# Editing a minibinder against a pentapeptide repeat protein

The target was a pentapeptide repeat protein from Pseudomonadota.

Target sequence: MQKISQGDLEANLAAQAQGEACDLSNADLSAILWNGLDLSGTTIALSLIRDAHFSAGQVLHGCCWIGNRIENCVFASISISKSEMLDCEFNGCAMEAMQLFRADLSGTLFSSCRFVDVDFSQATMIRVGFENCIFVQTRLTKDLLFTGTGDFVFSAGELVSPDR

Starting minibinder sequence: QNTPYEIIITVDSEDIAEELADVMAEEIESQLPDADVDVEVEEDEDDDEETYIGYIDIDSPNPEVKLSRDILSEAMEKGADVETRPR

In silico complex, binder last:
Amino acid sequence: MQKISQGDLEANLAAQAQGEACDLSNADLSAILWNGLDLSGTTIALSLIRDAHFSAGQVLHGCCWIGNRIENCVFASISISKSEMLDCEFNGCAMEAMQLFRADLSGTLFSSCRFVDVDFSQATMIRVGFENCIFVQTRLTKDLLFTGTGDFVFSAGELVSPDR
Amino acid sequence: QNTPYEIIITVDSEDIAEELADVMAEEIESQLPDADVDVEVEEDEDDDEETYIGYIDIDSPNPEVKLSRDILSEAMEKGADVETRPR
Repeated sequence: MQKISQGDLEANLAAQAQGEACDLSNADLSAILWNGLDLSGTTIALSLIRDAHFSAGQVLHGCCWIGNRIENCVFASISISKSEMLDCEFNGCAMEAMQLFRADLSGTLFSSCRFVDVDFSQATMIRVGFENCIFVQTRLTKDLLFTGTGDFVFSAGELVSPDR
Repeated sequence: QNTPYEIIITVDSEDIAEELADVMAEEIESQLPDADVDVEVEEDEDDDEETYIGYIDIDSPNPEVKLSRDILSEAMEKGADVETRPR
């Protein structure tokens, strides 16, 4: 997995926005500062994203993220509407007040994640797994297939940031 | 001290809503003997289709409740959405 500099990432995103067939694949993106980046329509595959905070004002609309590992990230008040996040692994993530309209999360596993104010009925959830997750003000769709192990935790408690 | 909340079941059959709510309430009561757990099922009057809502109202000193994988899988197989909200 190749470590990618901030400048190289930003150049790739700019090329993708101009319609070039530059895909970001097999990349270590753990050192990237994601604040303020326009990620709409981007393609990222088989890559590592770690310790990122995606917050209100960032756009992940229409993204194609395939087979990525997303670790210890926070997604707060953002939209991934019409995005594909397929066969991904979210580990230790916090997701709050997200917009999932027509998102496709199929094949994705959420491990040790906390969800606050998330409506999964807005998304396609074929073969999505939850493992050791906490659900606060969160709706689970009737089409969901559970994989993994363990019981599901429902809570009225406050959201606690996963950032330590 | 207590953080009251509810688990909400939405499904197109009153009998299924009642069955699921009763099963989930029994499991919660067995894990949380100090909790007050109340079940109510009603028709959603704001929906033009026949939709039934089961409320499992939980008043407990423990803010967390576990539902088994088997119970949640059964709910999904029977066409229910499952939600949690503060009360």

All structures and outcomes here were computed predictions, not laboratory measurements.

## Helix 2 and the loops flanking strand 4

Trial 1 made P63E in a binder loop, where the backbone of Pro63 hydrogen-bonded to target Ser155 and Ala156. The edit was predicted to impair binding severely. No reliable complex emerged, possibly because the rigid proline had held the loop in shape for those bonds.

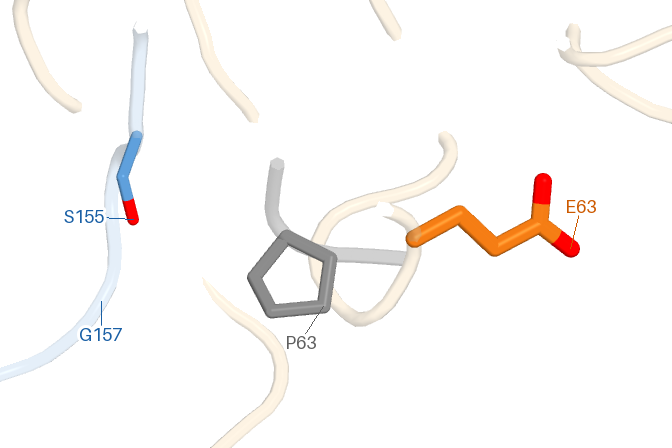
P63E overlaid on the earlier pose, with the old side chain gray, the new one orange, and target Ser155 and Gly157 blue. Each close-up shows one of several predicted models, with close polar atoms joined by dashes; some don't hold up in repeat predictions, and the text doesn't count them.

Trial 2 combined Y5W/R69D/L72R. Binder Tyr5 lay against target Ser155 and Ala156, Arg69 bonded to the target backbone from Thr147 to Thr149, and Leu72 touched target Phe146 and Phe152. Predicted binding was greatly impaired, and the binder's placement became uncertain. A charge among aromatic rings may have been costly, but no edit was isolated.

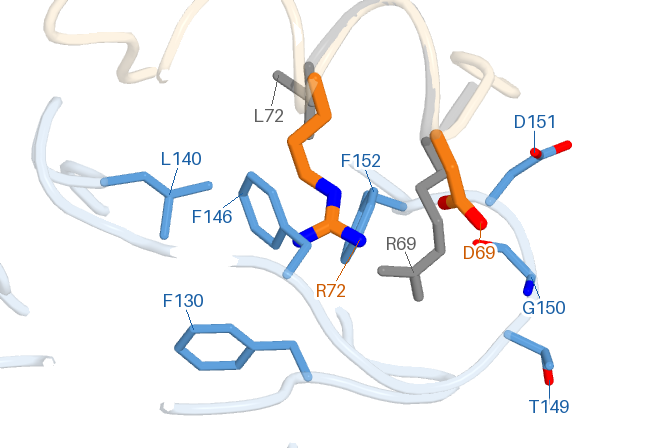
R69D/L72R overlaid on the earlier pose near target Phe146, Asp151 and Phe152.

In trial 3, S68T altered a loop serine that only grazed target Asp151. This was predicted to impair binding sharply, leaving no dependable pose. So faint a contact did not explain the result.

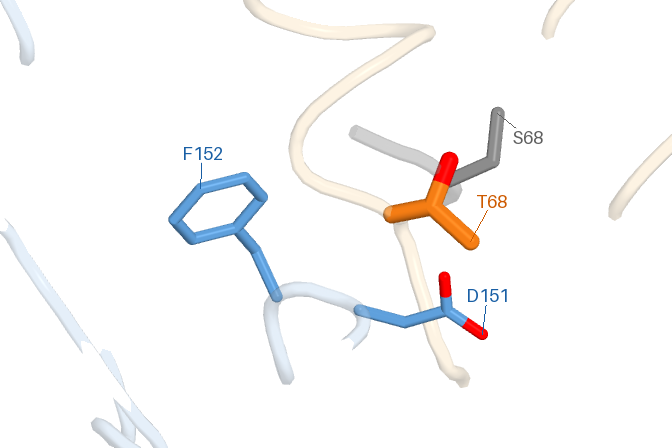
S68T overlaid on the earlier pose beside target Asp151 and Phe152.

Trial 4, S68K, gave the same position a positive charge near target Asp151. It too heavily impaired predicted binding, with no credible complex. Since neither threonine nor lysine was tolerated, the loop may have needed a very small side chain.

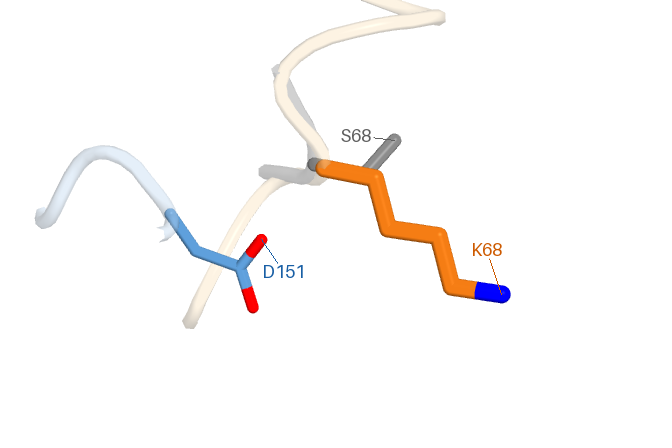
S68K overlaid on the earlier pose beside target Asp151.

Trial 5 applied P63V to the proline bonded to target Ser155 and Ala156. Binding was predicted to be badly impaired, and the binder could not be placed reliably. A nonpolar replacement had fared like an acidic one, suggesting that proline's backbone constraint mattered.

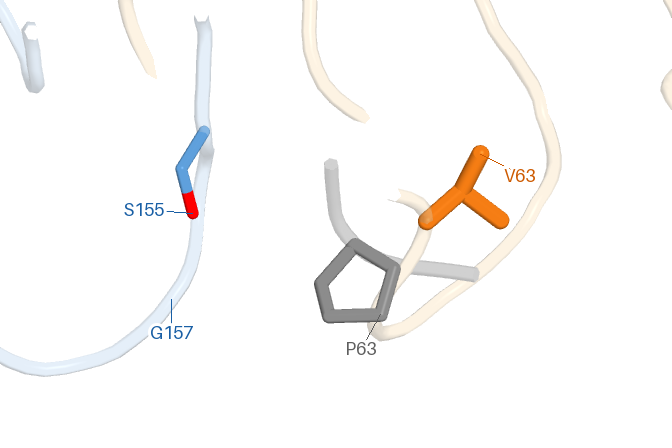
P63V overlaid on the earlier pose near target Ser155 and Gly157.

Trial 6, R69T, shortened the helix 2 arginine that bonded to the target's Thr147–Thr149 backbone and leaned on its Phe152. The edit was predicted to improve binding greatly and entered the working design. Thr69 nestled against target Phe146 and Thr147 and hydrogen-bonded to the backbone of Gly148 and Gly150. A compact hydroxyl-bearing residue probably suited this glycine-rich loop, with less flexibility to lose than arginine.

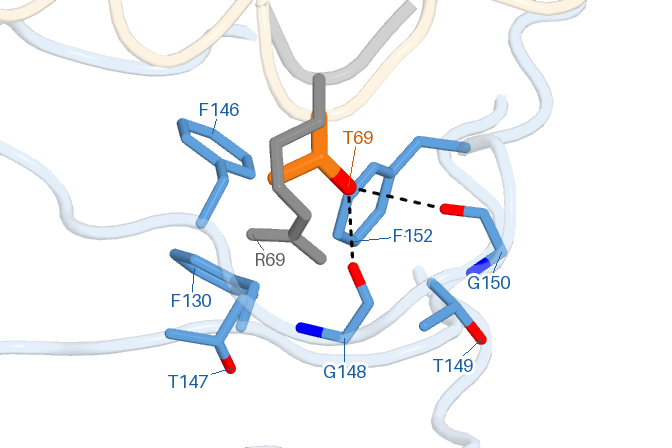
R69T beside target Phe146, Thr147, Gly148 and Gly150.

## Helix 2 and the neighbouring strands

Trial 7 introduced V65I/K66Q/M76R. Binder Val65 paired its backbone with target Phe154, Lys66 touched target Asp151 and Val153, and Met76 lay along the target loop from Thr141 to Phe146. The set was predicted to impair binding strongly, and no trustworthy pose remained. Losing methionine's nonpolar packing was one possible cause, inseparable from the strand edits.

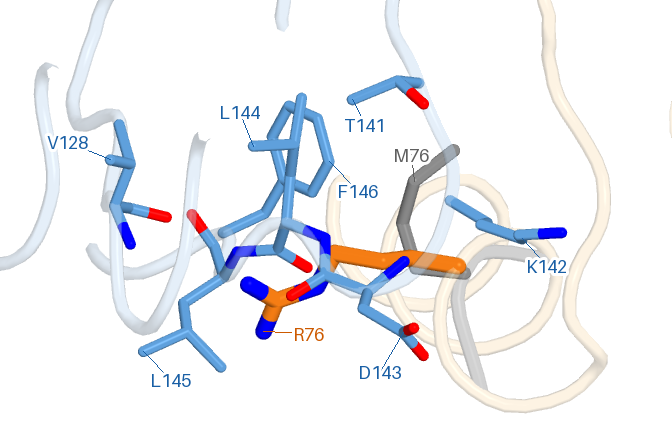
M76R overlaid on the earlier pose near target Lys142, Leu144 and Phe146.

Trial 8 made T69M/E83Y/P86R, replacing the threonine bonded to the target's glycine-rich loop, a glutamate against target Arg139 and a proline against target Gln137. Predicted binding was much impaired. Met69 touched target Phe146 and Phe152 but hydrogen-bonded only through its backbone, to target Gly150. Tyr83 kept the arginine contact, while Arg86 brushed target Ala156 and Gly157. The missing threonine hydroxyl may have contributed.

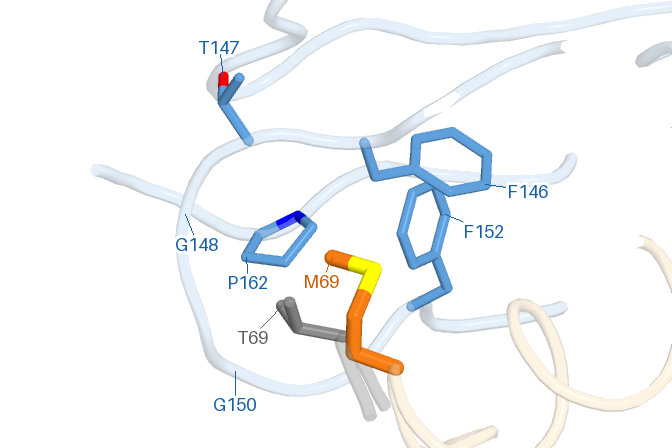
T69M among target Phe146, Gly150 and Phe152.

In trial 9, Y5R/E6D/L72V changed Tyr5, which touched target Ala156, Glu6, which had no lasting partner, and Leu72, which sat among target Phe146, Phe152 and Phe154. Together they were predicted to impair binding severely. The binder shifted, with Asp6 meeting target Ala156 in place of residue 5, and Val72 reached only target Phe152. Thinner hydrophobic packing was a plausible cause.

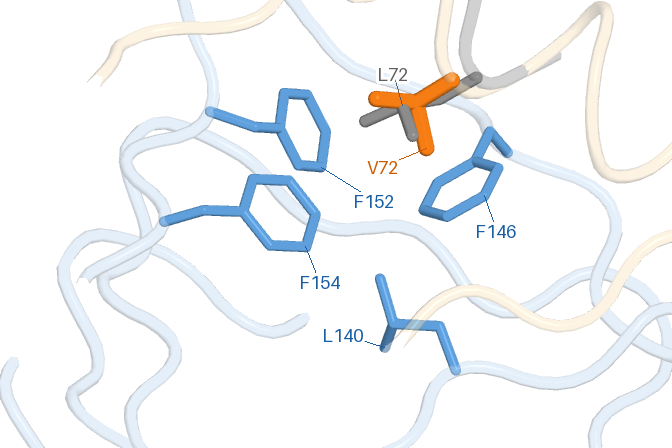
L72V facing target Leu140, Phe146, Phe152 and Phe154.

Trial 10, T69W, replaced the threonine bonded to target Gly148 and Gly150. A large impairment of binding was predicted. Trp69 spread over target Phe146, Thr147, Gly148 and Phe152 without those hydrogen bonds, and binder Leu72 lost touch with target Phe146. Bulk apparently could not substitute for a close polar fit.

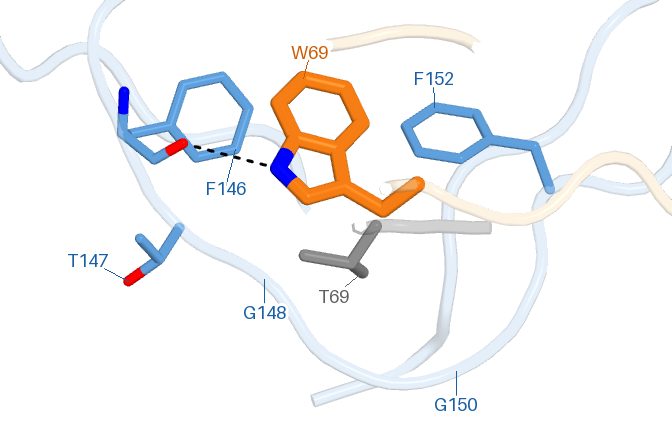
T69W against target Phe146, Thr147, Gly148 and Phe152.

## The paired strands and the phenylalanine patch

Trial 11 combined D57N/V65A/T84M. Binder Asp57 had no persistent target contact, Val65 paired with target Phe154, and Thr84 touched that same residue while bonding to the backbone of target Gln137. The edits greatly impaired predicted binding and left the pose unresolved. Alanine's weaker preference for strands or methionine's length could have been responsible.

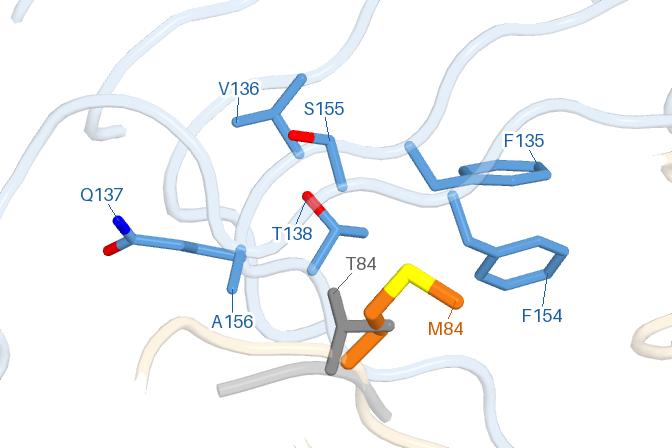
T84M overlaid on the earlier pose near target Gln137, Thr138 and Phe154.

Trial 12, E64D, shortened a strand 4 glutamate resting on target Val153. Although it kept the charge, it was predicted to impair binding sharply. No convincing complex formed, perhaps because aspartate reaches less far and suits strands less well.

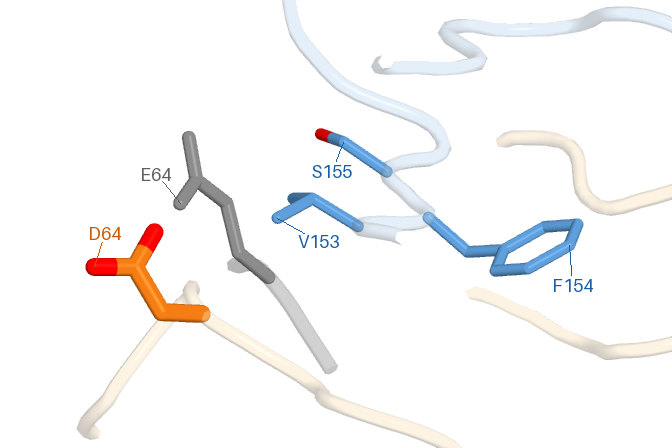
E64D overlaid on the earlier pose beside target Val153, Phe154 and Ser155.

In trial 13, L72M replaced the leucine seated among target Phe146, Phe152 and Phe154. Modelled binding was heavily impaired. Met72 kept target Phe146 and Phe154 but lost Phe152, suggesting that branched leucine filled this aromatic patch better than a flexible, unbranched chain.

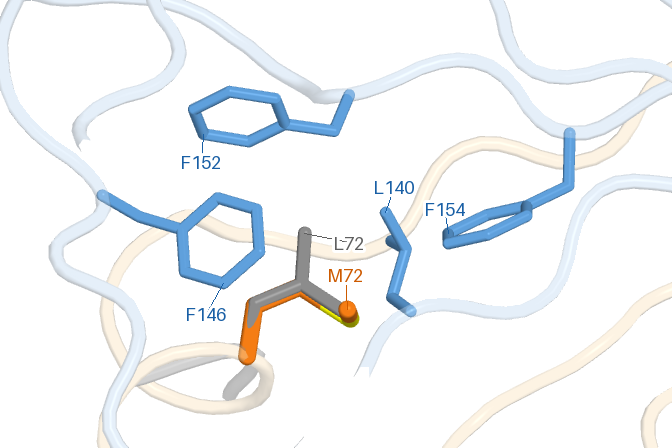
L72M among target Phe146, Phe152 and Phe154.

Trial 14 made Y5W/L67M/P86R. Binder Tyr5 touched target Ala156, Leu67 paired with target Phe152 and contacted Phe154, and Pro86 rested on target Gln137. The combination was predicted to improve binding greatly and became the working design.

Trp5 covered target Phe154, Ser155 and Ala156, Met67 kept leucine's contacts, and Arg86 met target Ala156. Binder Ile7 and Val82 also closed onto target Phe154, so fuller burial of that ring was a likely reason. No single edit could be credited, and Y5W and P86R had each appeared earlier in an unfavorable combination.

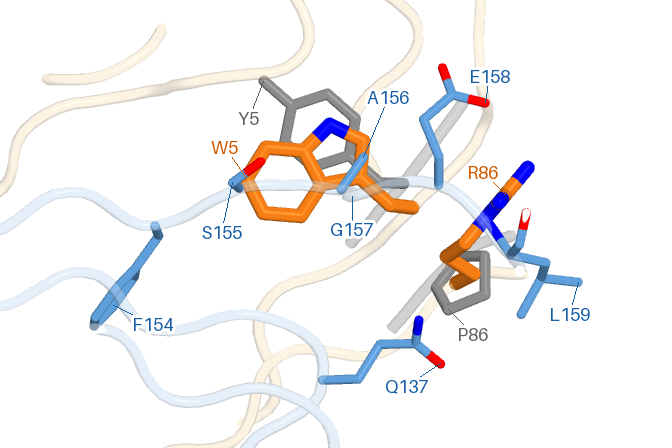
Y5W/P86R around target Gln137, Phe154, Ser155 and Ala156.

Trial 15 applied W5V/M67L/T84N to residues that all touched target Phe154, with Thr84 also bonding to target Gln137 and Thr138. Binding was predicted to be severely impaired, and no reliable placement was found. A smaller residue at position 5 and a more polar one at 84 may have uncovered the ring, though the edits were not separated.

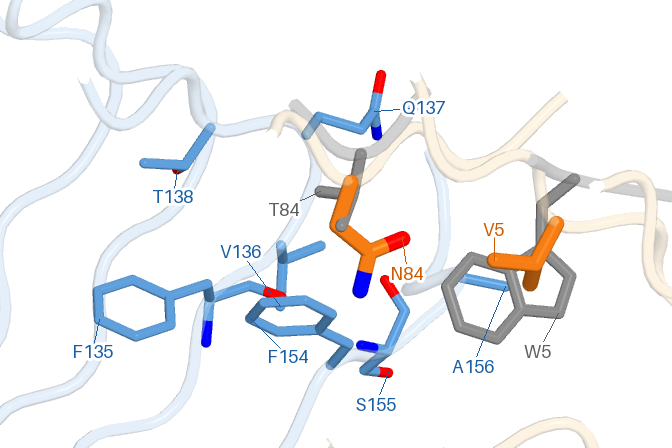
W5V/T84N overlaid on the earlier pose near target Thr138, Phe154 and Ala156.

## Along strand 5

Trial 16 introduced A80T/D81V/V82P. Binder Ala80 skimmed target Thr141 and Lys142, Asp81 formed a salt bridge with target Arg139, and Val82 paired its backbone with target Leu140. These edits were predicted to impair binding strongly. The binder moved, none of the new residues held a steady contact, and binder Thr10 paired with target Leu140 instead. Proline, lacking an amide hydrogen, probably disrupted the strand pairing, and the lost charge may have added to the cost.

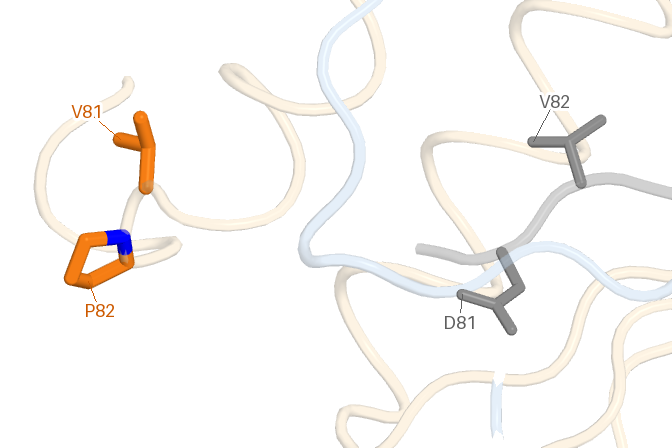
D81V/V82P with the old binder overlaid on the new pose and no target residue near enough to draw.

Trial 17, T84I, replaced the threonine that touched target Phe154 and bonded through its hydroxyl to the backbone of target Gln137 and Thr138. The edit was predicted to improve binding and was kept. Ile84 gave up the hydroxyl bonds but retained backbone pairing with target Thr138 and pressed against Phe154 and Ser155. Isoleucine likely preserved threonine's strand-friendly branching near the backbone, which methionine and asparagine lack, while adding nonpolar surface.

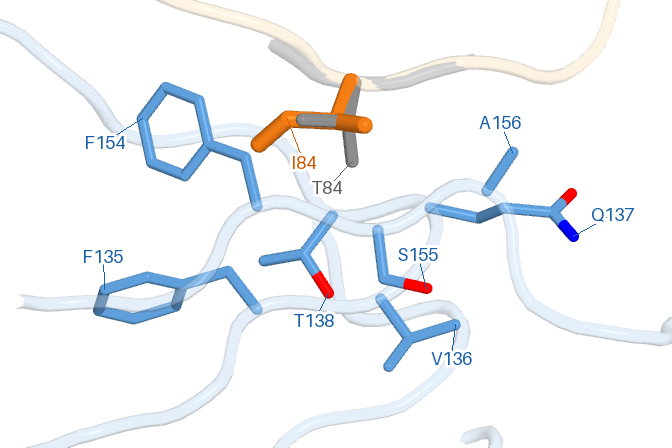
T84I beside target Thr138, Phe154 and Ser155.

## The whole interface

The best design carried Y5W/L67M/R69T/T84I/P86R and was predicted to bind far better than the start, with a confidently modelled interface.

Final sequence: QNTPWEIIITVDSEDIAEELADVMAEEIESQLPDADVDVEVEEDEDDDEETYIGYIDIDSPNPEVKMSTDILSEAMEKGADVEIRRR

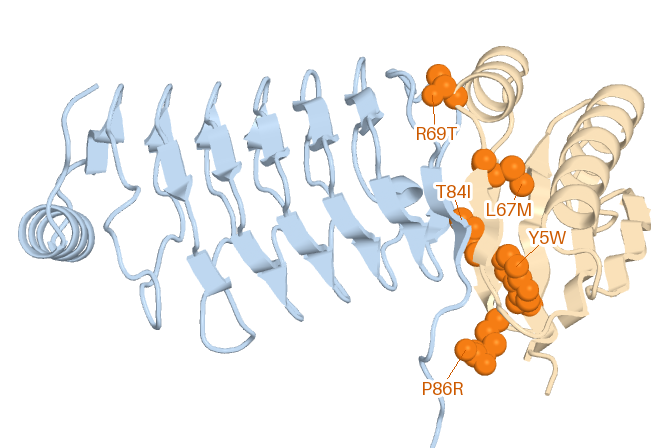
The final complex, with the target pale blue, the binder pale orange and side chains that differ from the start as orange spheres.

The predictions favored a binder that paired backbones with the target's strands, through binder positions 65 and 67 to target Phe154 and Phe152, and positions 82 and 84 to target Leu140 and Thr138. They also favored nonpolar cover over and around target Phe146, Phe152 and Phe154: leucine at binder position 72, isoleucine at 84 and, on evidence from combined edits only, tryptophan at 5 and methionine at 67 and 76. At the rim, the target's glycine-rich loop preferred a small hydrogen-bonding threonine at binder position 69, while Asp81 complemented target Arg139.

The predictions argued against long or bulky residues at binder position 69 and against replacing Pro63, Glu64, Ser68 or Leu72, the last three even conservatively. Less certainly, they disfavored arginine at 72 or 76 and proline at the strand-pairing position 82.